Designing an antibody Fv against ribosomal protein L9

A surface that mixes charged side chains, small hydrophobic patches and exposed backbone poses an awkward chemical problem. A binder must cover the nonpolar parts while offering partners to the polar groups from which it displaces water. The surface here, largely helix and loop, belonged to the 50S ribosomal protein L9 from Bacilli.

Target sequence: MAKAERLKATLEAVTVELKAKVGADGRVFGSVSSKQVVQGLEKQAGIKIDKRKMTMDPIRSLGVTKVPVKLHHDVEAIFNVHVSEEK

Starting Fv: VH: QVQLQESGPGLVKPSETLSLTCTVSGYSMEIYDAFGWIRQPPGKGLEWIGSILVSGGTYYNPSLKTRVTISVDTSKNQFSLKLSSVTAADTAVYYCARYERLKLDDSYFFASGFDIWGQGTMVTVSS VL: QSALTQPPSASGSPGQSVTISCTGTSSDVFGSNGISWYQQHPGKAPKLMIYEVSERSSGVPDRFSGSKSGNTASLTVSGLQAEDEADYYCSSEFGVLYWVFGGGTKLTVL

Co-folded model of the target and the binder:
């Protein structure tokens, strides 16, 4: 319980920064997957979570997406993913 | 046993770069490890300088950020501190330290504490 | 961001209890991040005593306890012994992996 609430607080302070190439229409080429998000979170904040406990669709637009993750029974965190254009 | 040991010159001239290395022994650094540098001017309190994740992220005290570079070399099991443009105000004992790591089910994150510290090395900035 | 304020000194007699406070200027200091306490004897490196507000580090006797209420964290040392005479620092993480230390409290055992 205490560990889950601490991880929630830490995660909710995080914004994972990812870059993606955009197509001619301004949309993300392909998408940003949950695997990329988990890898970014680990690299940038040293937090490892199980991607199966995240609830997200592939990200197809630039900007900030809020990602819920189930940490423990009755404990859910929401952290930010910011996708910006890769040049 | 896991040990951290600071090394580097004990005397640095003003305007030059302070350079220290911390050698980790007793185990090999893992991708989920993080380390920090903390200093203490004589007779004064502790000041966090910055931290590094083995996975690549760095975090610096905003008051020092423009002068600090922290790096890690996993092949040598070492991490380092460079502090540029030093003045007498940078005279201190410099400690390296390791973050305690927490596990929750299949998740890992860092505890709110440094569980292993080096013995510290005094660096004097003097003309 | 906020500084952590500790009293510069504290004292007690052997066998008594002493509480050292650590006050932030904002609930963000303690509400979303963990708190740790370090003991430092003269000429030695700091030693982690308490992390995550109230968890004792390995080998730390149970007469050391930590708590938090609002913007104030507390370290309580009960059954004071001469070896407890040292400087004590609180620390808190702000945001992600950004740390602040309190100014330190010199504990004297009378």
């Amino acid at each position: 319980m205490a560990k889950a609430e601490r991880l929630k607080a830490t995660l909710e302070a995080v914004t994972v920064e990812l870059k993606a190439k955009v197509g001619a229409d301004g949309r993300v080429f392909g998408s940003v997957s949950s695997k990329q998000v988990v890898q970014g979170l680990e690299k940038q904040a040293g937090i490892k979570i199980d991607k199966r406990k995240m609830t997200m669709d592939p990200i197809r637009s630039l900007g900030v997406t809020k990602v819920p993750v189930k940490l423990h029974h009755d404990v859910e965190a929401i952290f930010n993913v910011h996708v910006s254009e890769e040049k | 046993q896991v040990q951290l040991q600071e090394s580097g010159p004990g005397l640095v001239k003003p305007s030059e770069t302070l350079s220290l290395t911390c050698t980790v022994s007793g185990y090999s650094m893992e991708i989920y490890d993080a380390f920090g540098w903390i200093r203490q001017p004589p007779g004064k309190g502790l000041e966090w300088i910055g931290s590094i994740l083995v996975s690549g992220g760095t975090y610096y005290n905003p008051s020092l950020k423009t002068r600090v570079t922290i790096s890690v070399d996993t092949s040598k099991n070492q991490f380092s501190l460079k502090l540029s443009s030093v003045t007498a105000a940078d005279t201190a004992v410099y400690y390296c330290a390791r973050y305690e790591r927490l596990k929750l089910d299949d998740s890992y994150f860092f505890a709110s504490g440094f569980d292993i510290w080096g013995q510290g090395t005094m660096v004097t900035v003097s003309s | 961001q906020s500084a952590l304020t500790q009293p510069p000194s504290a004292s007690g007699s052997p066998g008594q209890s002493v509480t050292i406070s650590c006050t932030g200027t904002s609930s963000d200091v303690f509400g979303s991040n963990g708190i740790s306490w370090y003991q430092q004897h003269p000429g030695k490196a700091p030693k982690l005593m308490i992390y995550e507000v109230s968890e004792r580090s390995s080998g730390v006797p149970d007469r050391f306890s930590g708590s938090k209420s609002g913007n104030t964290a507390s370290l309580t040392v009960s059954g004071l012994q001469a070896e407890d005479e040292a400087d004590y620092y609180c620390s808190s993480e702000f945001g992600v992996l950004y740390w602040v230390f309190g100014g330190g409290t010199k504990l004297t055992v009378l």

All structures were computed, and every effect on binding was judged from a prediction model's assessment of the interface, without experiment. Binder residues are marked HC (heavy chain) or LC (light chain) and numbered sequentially along each chain; unmarked residues belong to the target.

In the starting model, HC CDR-H1 and CDR-H2 lay against the stretch from E42 to K48. CDR-H3 reached both K48 and the helix carrying K3, R6 and L7, while LC E52 and LC E93 formed salt bridges with R6. Each variant was built on, and compared with, the best design so far.

The first variant combined HC Y59F, HC F109S and LC D28A, and the modelled interface deteriorated. Without its hydroxyl, HC 59 in CDR-H2 could no longer hydrogen bond to the Q44 backbone. In CDR-H3, HC F109 had rested against K3, R6 and L7, whereas serine only grazed the target. LC 28 had no lasting contact either way. Either heavy-chain loss could have contributed.

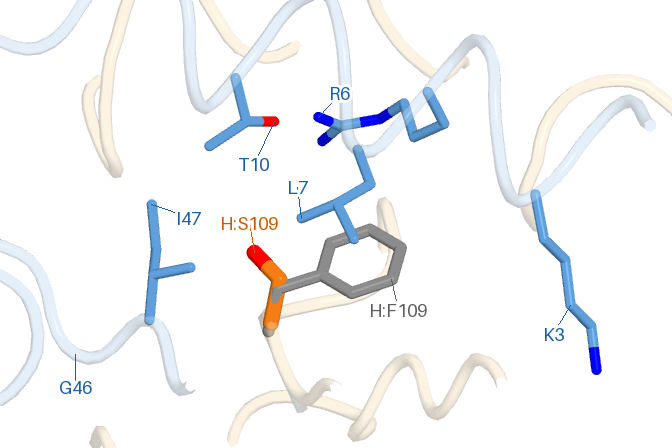
HC F109S near K3, R6 and L7, with the old side chain gray, the new one orange and target residues blue. Dashes in these pictures mark polar contacts in a single prediction; the description keeps to bonds found in a majority of the models.

With HC S55Q, HC S112D and LC V96M, the modelled interface deteriorated sharply. HC S55 had hydrogen bonded to the E42 and K43 backbone, HC S112 had brushed R6, and LC V96 in CDR-L3 had nestled against A13, V14 and A45. Longer side chains may have crowded these spots, but no reliable pose emerged to show it.

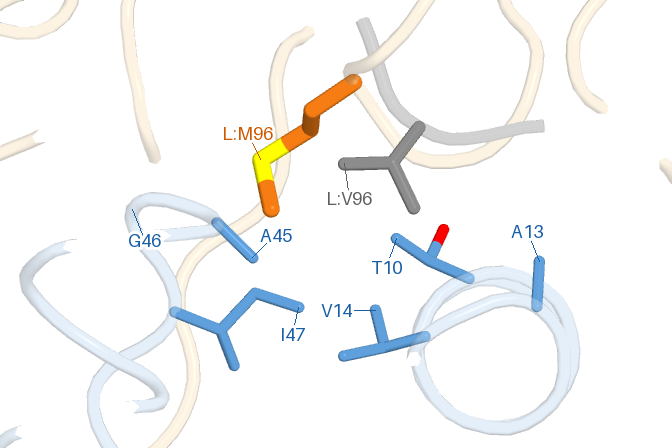
LC V96M near A13, V14 and A45, with the variant laid onto the earlier pose.

Pairing HC F109S with HC F110Y caused a large deterioration in the modelled interface. The replacements removed the ring lying on the K3 to L7 helix and added a hydroxyl to the ring lying on G46. The binder could not be placed with confidence, so the cause remained uncertain.

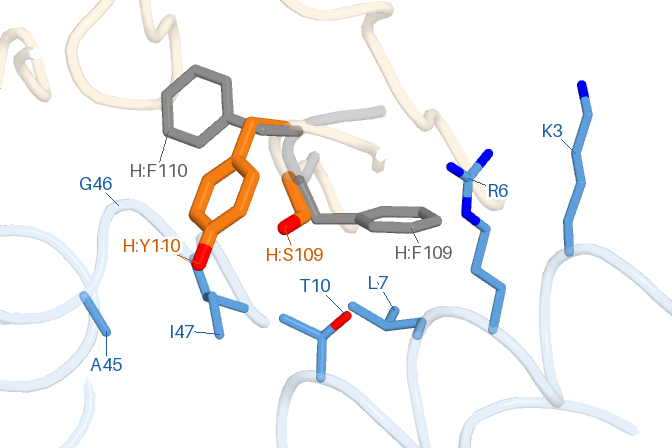
HC F109S and HC F110Y beside K3, R6, L7 and G46.

HC G56A, LC G95H and LC L97I were tried together, and the modelled interface deteriorated greatly. HC A56 gained contact with E42 and K43, and LC I97 settled on A45, while LC H95 only skimmed it. Meanwhile HC L53 left A45, and the hydrogen bond from HC Y59 moved from Q44 to K43. Replacing flexible glycines may have displaced the loops, although the contacts hardly explain so large a decline.

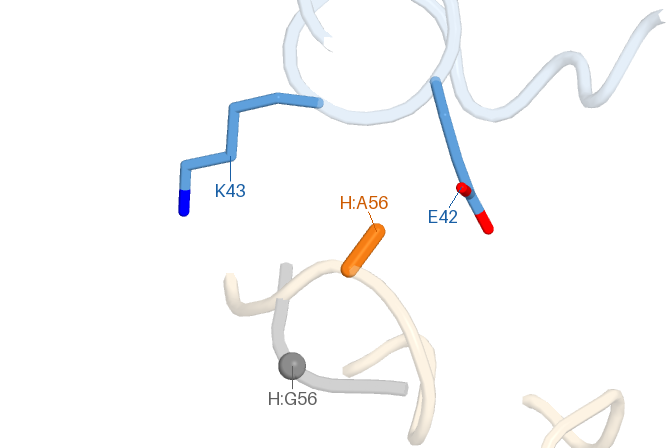
HC G56A beside E42 and K43, with the old binder laid onto the new pose.

The next variant carried HC Y59L, HC Y108W and HC S112G, and its modelled interface deteriorated severely. Leucine could not supply the hydrogen bond to Q44, and glycine removed a hydroxyl near R6. Tryptophan enlarged a CDR-H3 residue that had lain along K48 and paired with its backbone. No dependable pose was available to separate these effects.

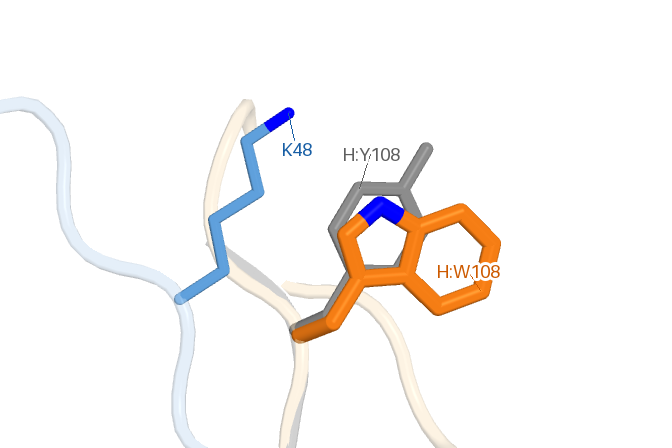
HC Y108W next to K48.

A steep deterioration of the modelled interface followed HC G57Q with HC F109H. Glutamine added bulk where CDR-H2 passed K43, and histidine put a smaller, more polar ring where phenylalanine had covered L7 and the aliphatic stems of K3 and R6. Either might have fitted poorly, but the pose was too uncertain to tell.

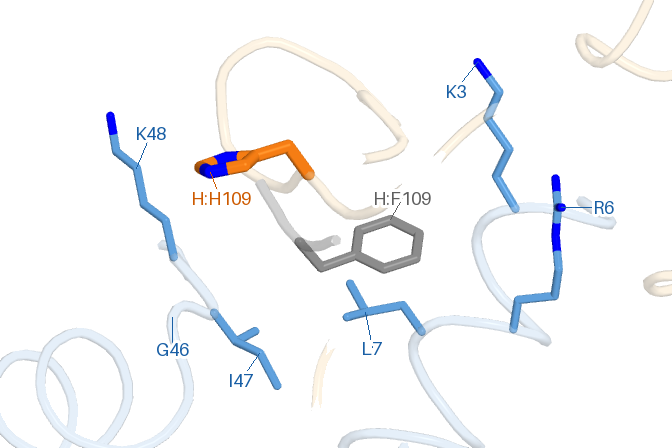
HC F109H among K3, R6 and L7.

When HC Y32S, HC Y108M and HC F109S were combined, the modelled interface improved. HC 32 in CDR-H1 gave up its hydrogen bond to E42, and CDR-H3 rearranged. HC M108 reached the hydrophobic I49 and L71, the backbone pairing with K48 passed from HC 108 to HC S109, and HC F110 moved from G46 onto R6 and L7. HC R101 gained a hydrogen bond to the G46 backbone, and HC D106 no longer sat near the like-charged D50.

The loop had apparently slipped by one residue, with HC F110 taking over the role of HC F109. That could explain why serine, present in two unsuccessful variants, was acceptable here. No single replacement could be credited, and all three were carried forward.

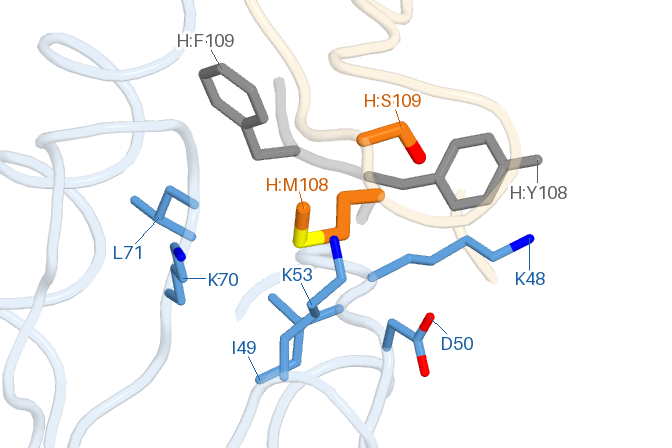
HC Y108M and HC F109S near K48, I49 and L71, with the old binder laid onto the new pose.

On this new background, HC S112A with LC G34R made the modelled interface deteriorate markedly. HC S112 had been hydrogen bonding to R6, which alanine could not do. In CDR-L1, the new arginine pressed against R6 and brought positive charges together. Both changes plausibly made the surroundings of R6 less hospitable.

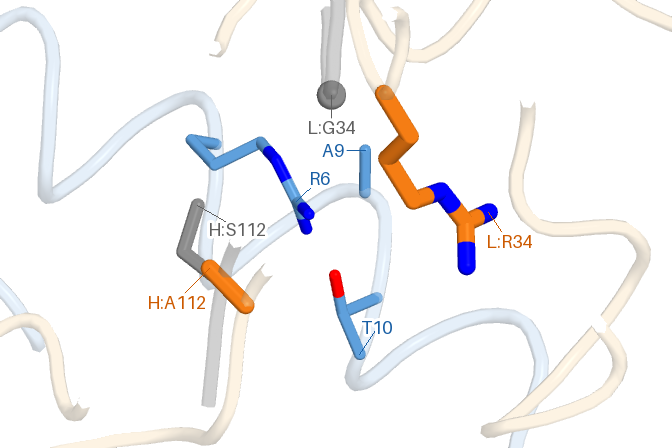
LC G34R and HC S112A around R6, A9 and T10.

The modelled interface deteriorated badly with HC S32Y, HC M108E and LC G95K. Tyrosine returned near E42, glutamate replaced the methionine on I49 and L71, and lysine was introduced near T10 and A13. Burying a carboxylate against hydrocarbon is generally costly, but without a trustworthy pose this was only one possible cause.

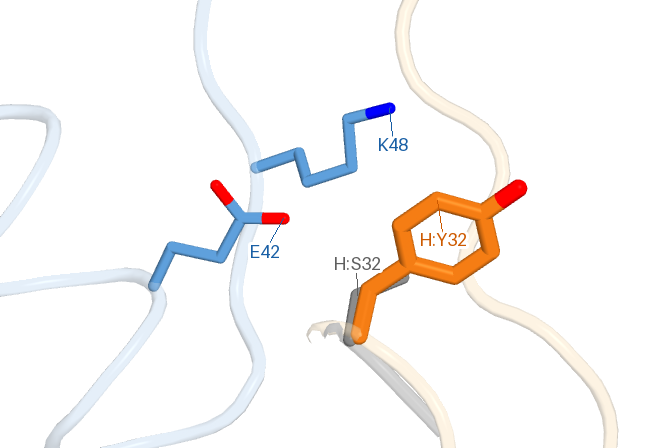
HC S32Y near E42 and K48, with the variant laid onto the earlier pose.

HC M108K with LC L97M also left the modelled interface greatly deteriorated. LC L97 had made only glancing contact with A45, and again no pose could be trusted. Both charges had now fared poorly at HC 108, suggesting that I49 and L71 preferred a neutral partner, though neither was tested alone.

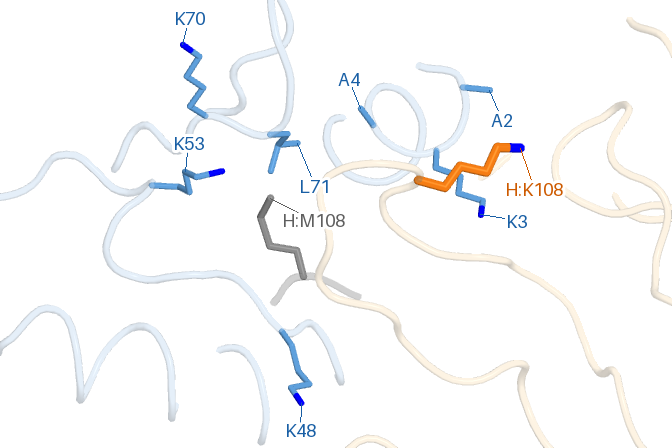
HC M108K near K48, K53 and L71, with the variant laid onto the earlier pose.

For HC F110I and LC E93Y, the deterioration of the modelled interface was large. Isoleucine kept contact with L7 and reached T10 and I47, but left R6. Tyrosine in CDR-L3 abolished a salt bridge to R6, and the hydrogen bond from HC S112 disappeared too. The loss of partners around this arginine probably outweighed the new packing.

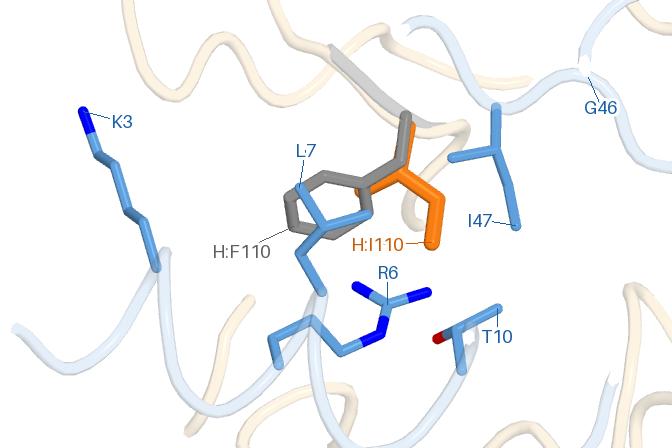
HC F110I among R6, L7, T10 and I47.

Introducing HC Y59M and LC E52Q made the modelled interface deteriorate. Methionine lost the hydrogen bond to Q44. In CDR-L2, glutamine still lay against R6 but lacked the charge for a salt bridge. Similar size was apparently no substitute for the polar chemistry at one or both positions.

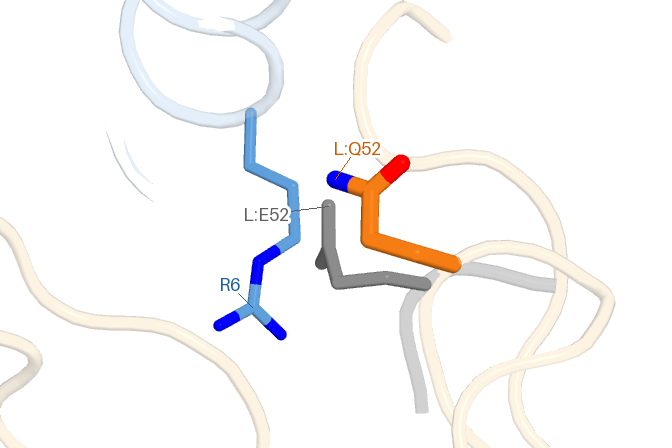
LC E52Q beside R6, with the old binder laid onto the new pose.

HC V54G together with LC E55D improved the modelled interface, and both were kept. Neither position, in CDR-H2 and CDR-L2 respectively, touched the target consistently before or after. Elsewhere, HC I31 came to rest on E42 and K43, and HC M108 on K48. Any benefit was presumably indirect, perhaps through how the loops settled.

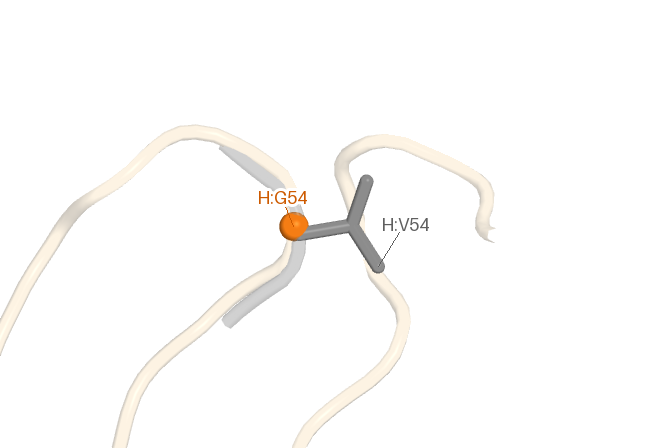
HC V54G, with no target residue close enough to be drawn.

With HC F110Y and HC A111P, the modelled interface improved, and this pair was also retained. Tyrosine kept R6 and L7 and extended to K3. Proline lay against G46, which alanine had only brushed, and may have stiffened CDR-H3. HC F110Y had belonged to an unsuccessful variant when that position faced G46, so its value may have depended on the rearranged loop or on the proline.

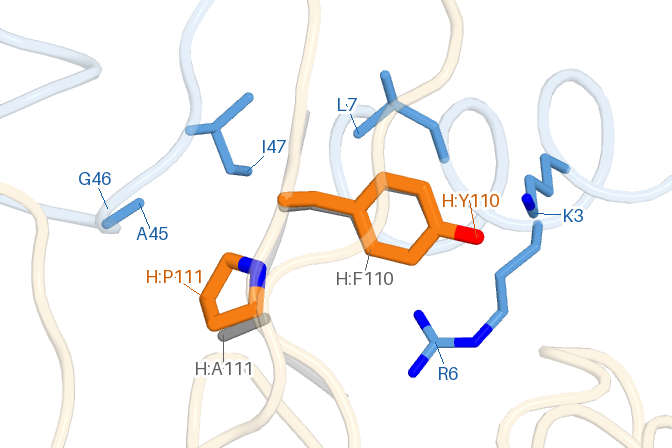
HC F110Y and HC A111P beside K3, R6, L7 and G46.

The modelled interface deteriorated after HC L53F and LC V96L. Phenylalanine in CDR-H2 touched Q44, A45 and G46 just as leucine had, while LC L96 kept V14 but lost A45. The larger side chains reached nothing new, which suggested that this patch had little use for extra bulk.

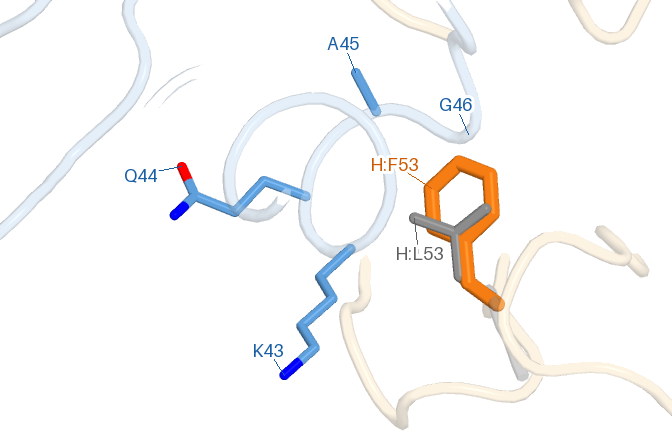
HC L53F against Q44, A45 and G46.

HC G57N with LC D28A left the modelled interface essentially unchanged and was not adopted. Asparagine lay against Q44 and hydrogen bonded to its backbone, while LC 28 remained out of contact. LC V96 gained A13, but HC S107 lost a hydrogen bond to D50, so gains and losses may have cancelled.

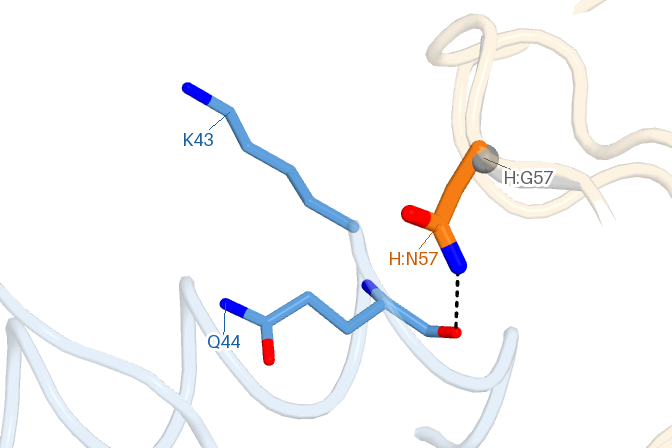
HC G57N near K43 and Q44.

LC S32N and LC F94I made little difference to the modelled interface and were not kept. Asparagine in CDR-L1 sat more closely on R6 and A9 and added a hydrogen bond to R6 involving backbone, while LC 94 stayed clear of the target. Added contact alone did not ensure improvement.

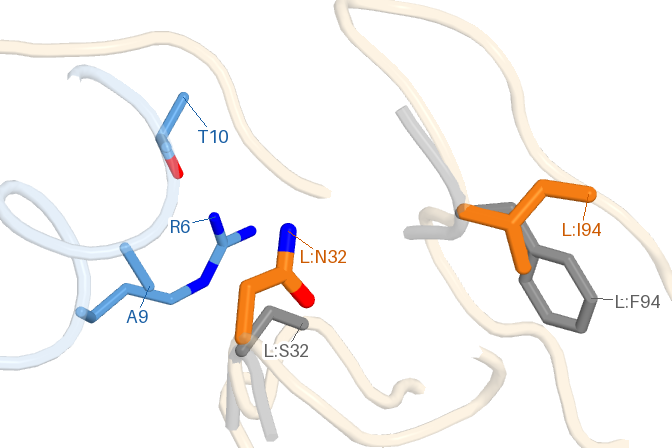
LC S32N and LC F94I, with R6, A9 and T10.

The best design overall therefore carried HC Y32S, HC V54G, HC Y108M, HC F109S, HC F110Y, HC A111P and LC E55D. Its modelled interface was confidently predicted and greatly improved over the start.

Final Fv: VH: QVQLQESGPGLVKPSETLSLTCTVSGYSMEISDAFGWIRQPPGKGLEWIGSILGSGGTYYNPSLKTRVTISVDTSKNQFSLKLSSVTAADTAVYYCARYERLKLDDSMSYPSGFDIWGQGTMVTVSS VL: QSALTQPPSASGSPGQSVTISCTGTSSDVFGSNGISWYQQHPGKAPKLMIYEVSDRSSGVPDRFSGSKSGNTASLTVSGLQAEDEADYYCSSEFGVLYWVFGGGTKLTVL

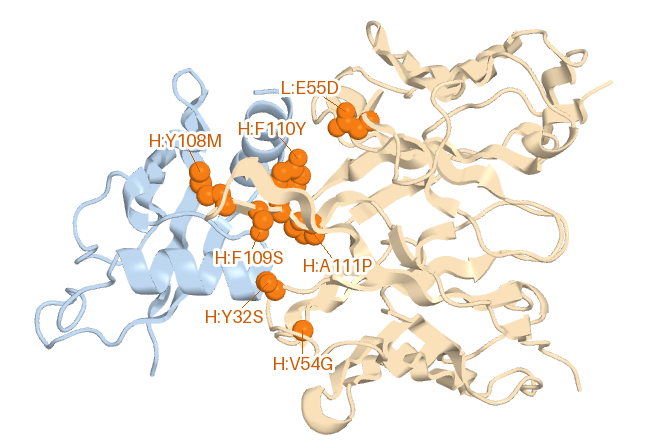
The final complex, with the target pale blue, the binder pale orange and side chains that differ from the start as orange spheres.

The predictions favored a binder that surrounded R6 with carboxylates at LC 52 and LC 93, a serine hydroxyl at HC 112 and an aromatic ring at HC 110 that also covered K3 and L7. Along the rest of CDR-H3, they favored neutral, flexible methionine at HC 108 against I49 and L71, serine at HC 109 pairing through its backbone with K48, and proline at HC 111 over G46. Around K43 to G46, they favored hydroxyls at HC 55 and HC 59 for the exposed backbone, with leucine at HC 53 and valine at LC 96 for packing.

They argued against positive charge beside R6, removal of its acidic partners, either charge at HC 108, loss of the HC Y59 hydroxyl and extra bulk around A45. Because every variant combined replacements, these preferences remained inferences, tied to the loop arrangement in which they were modelled.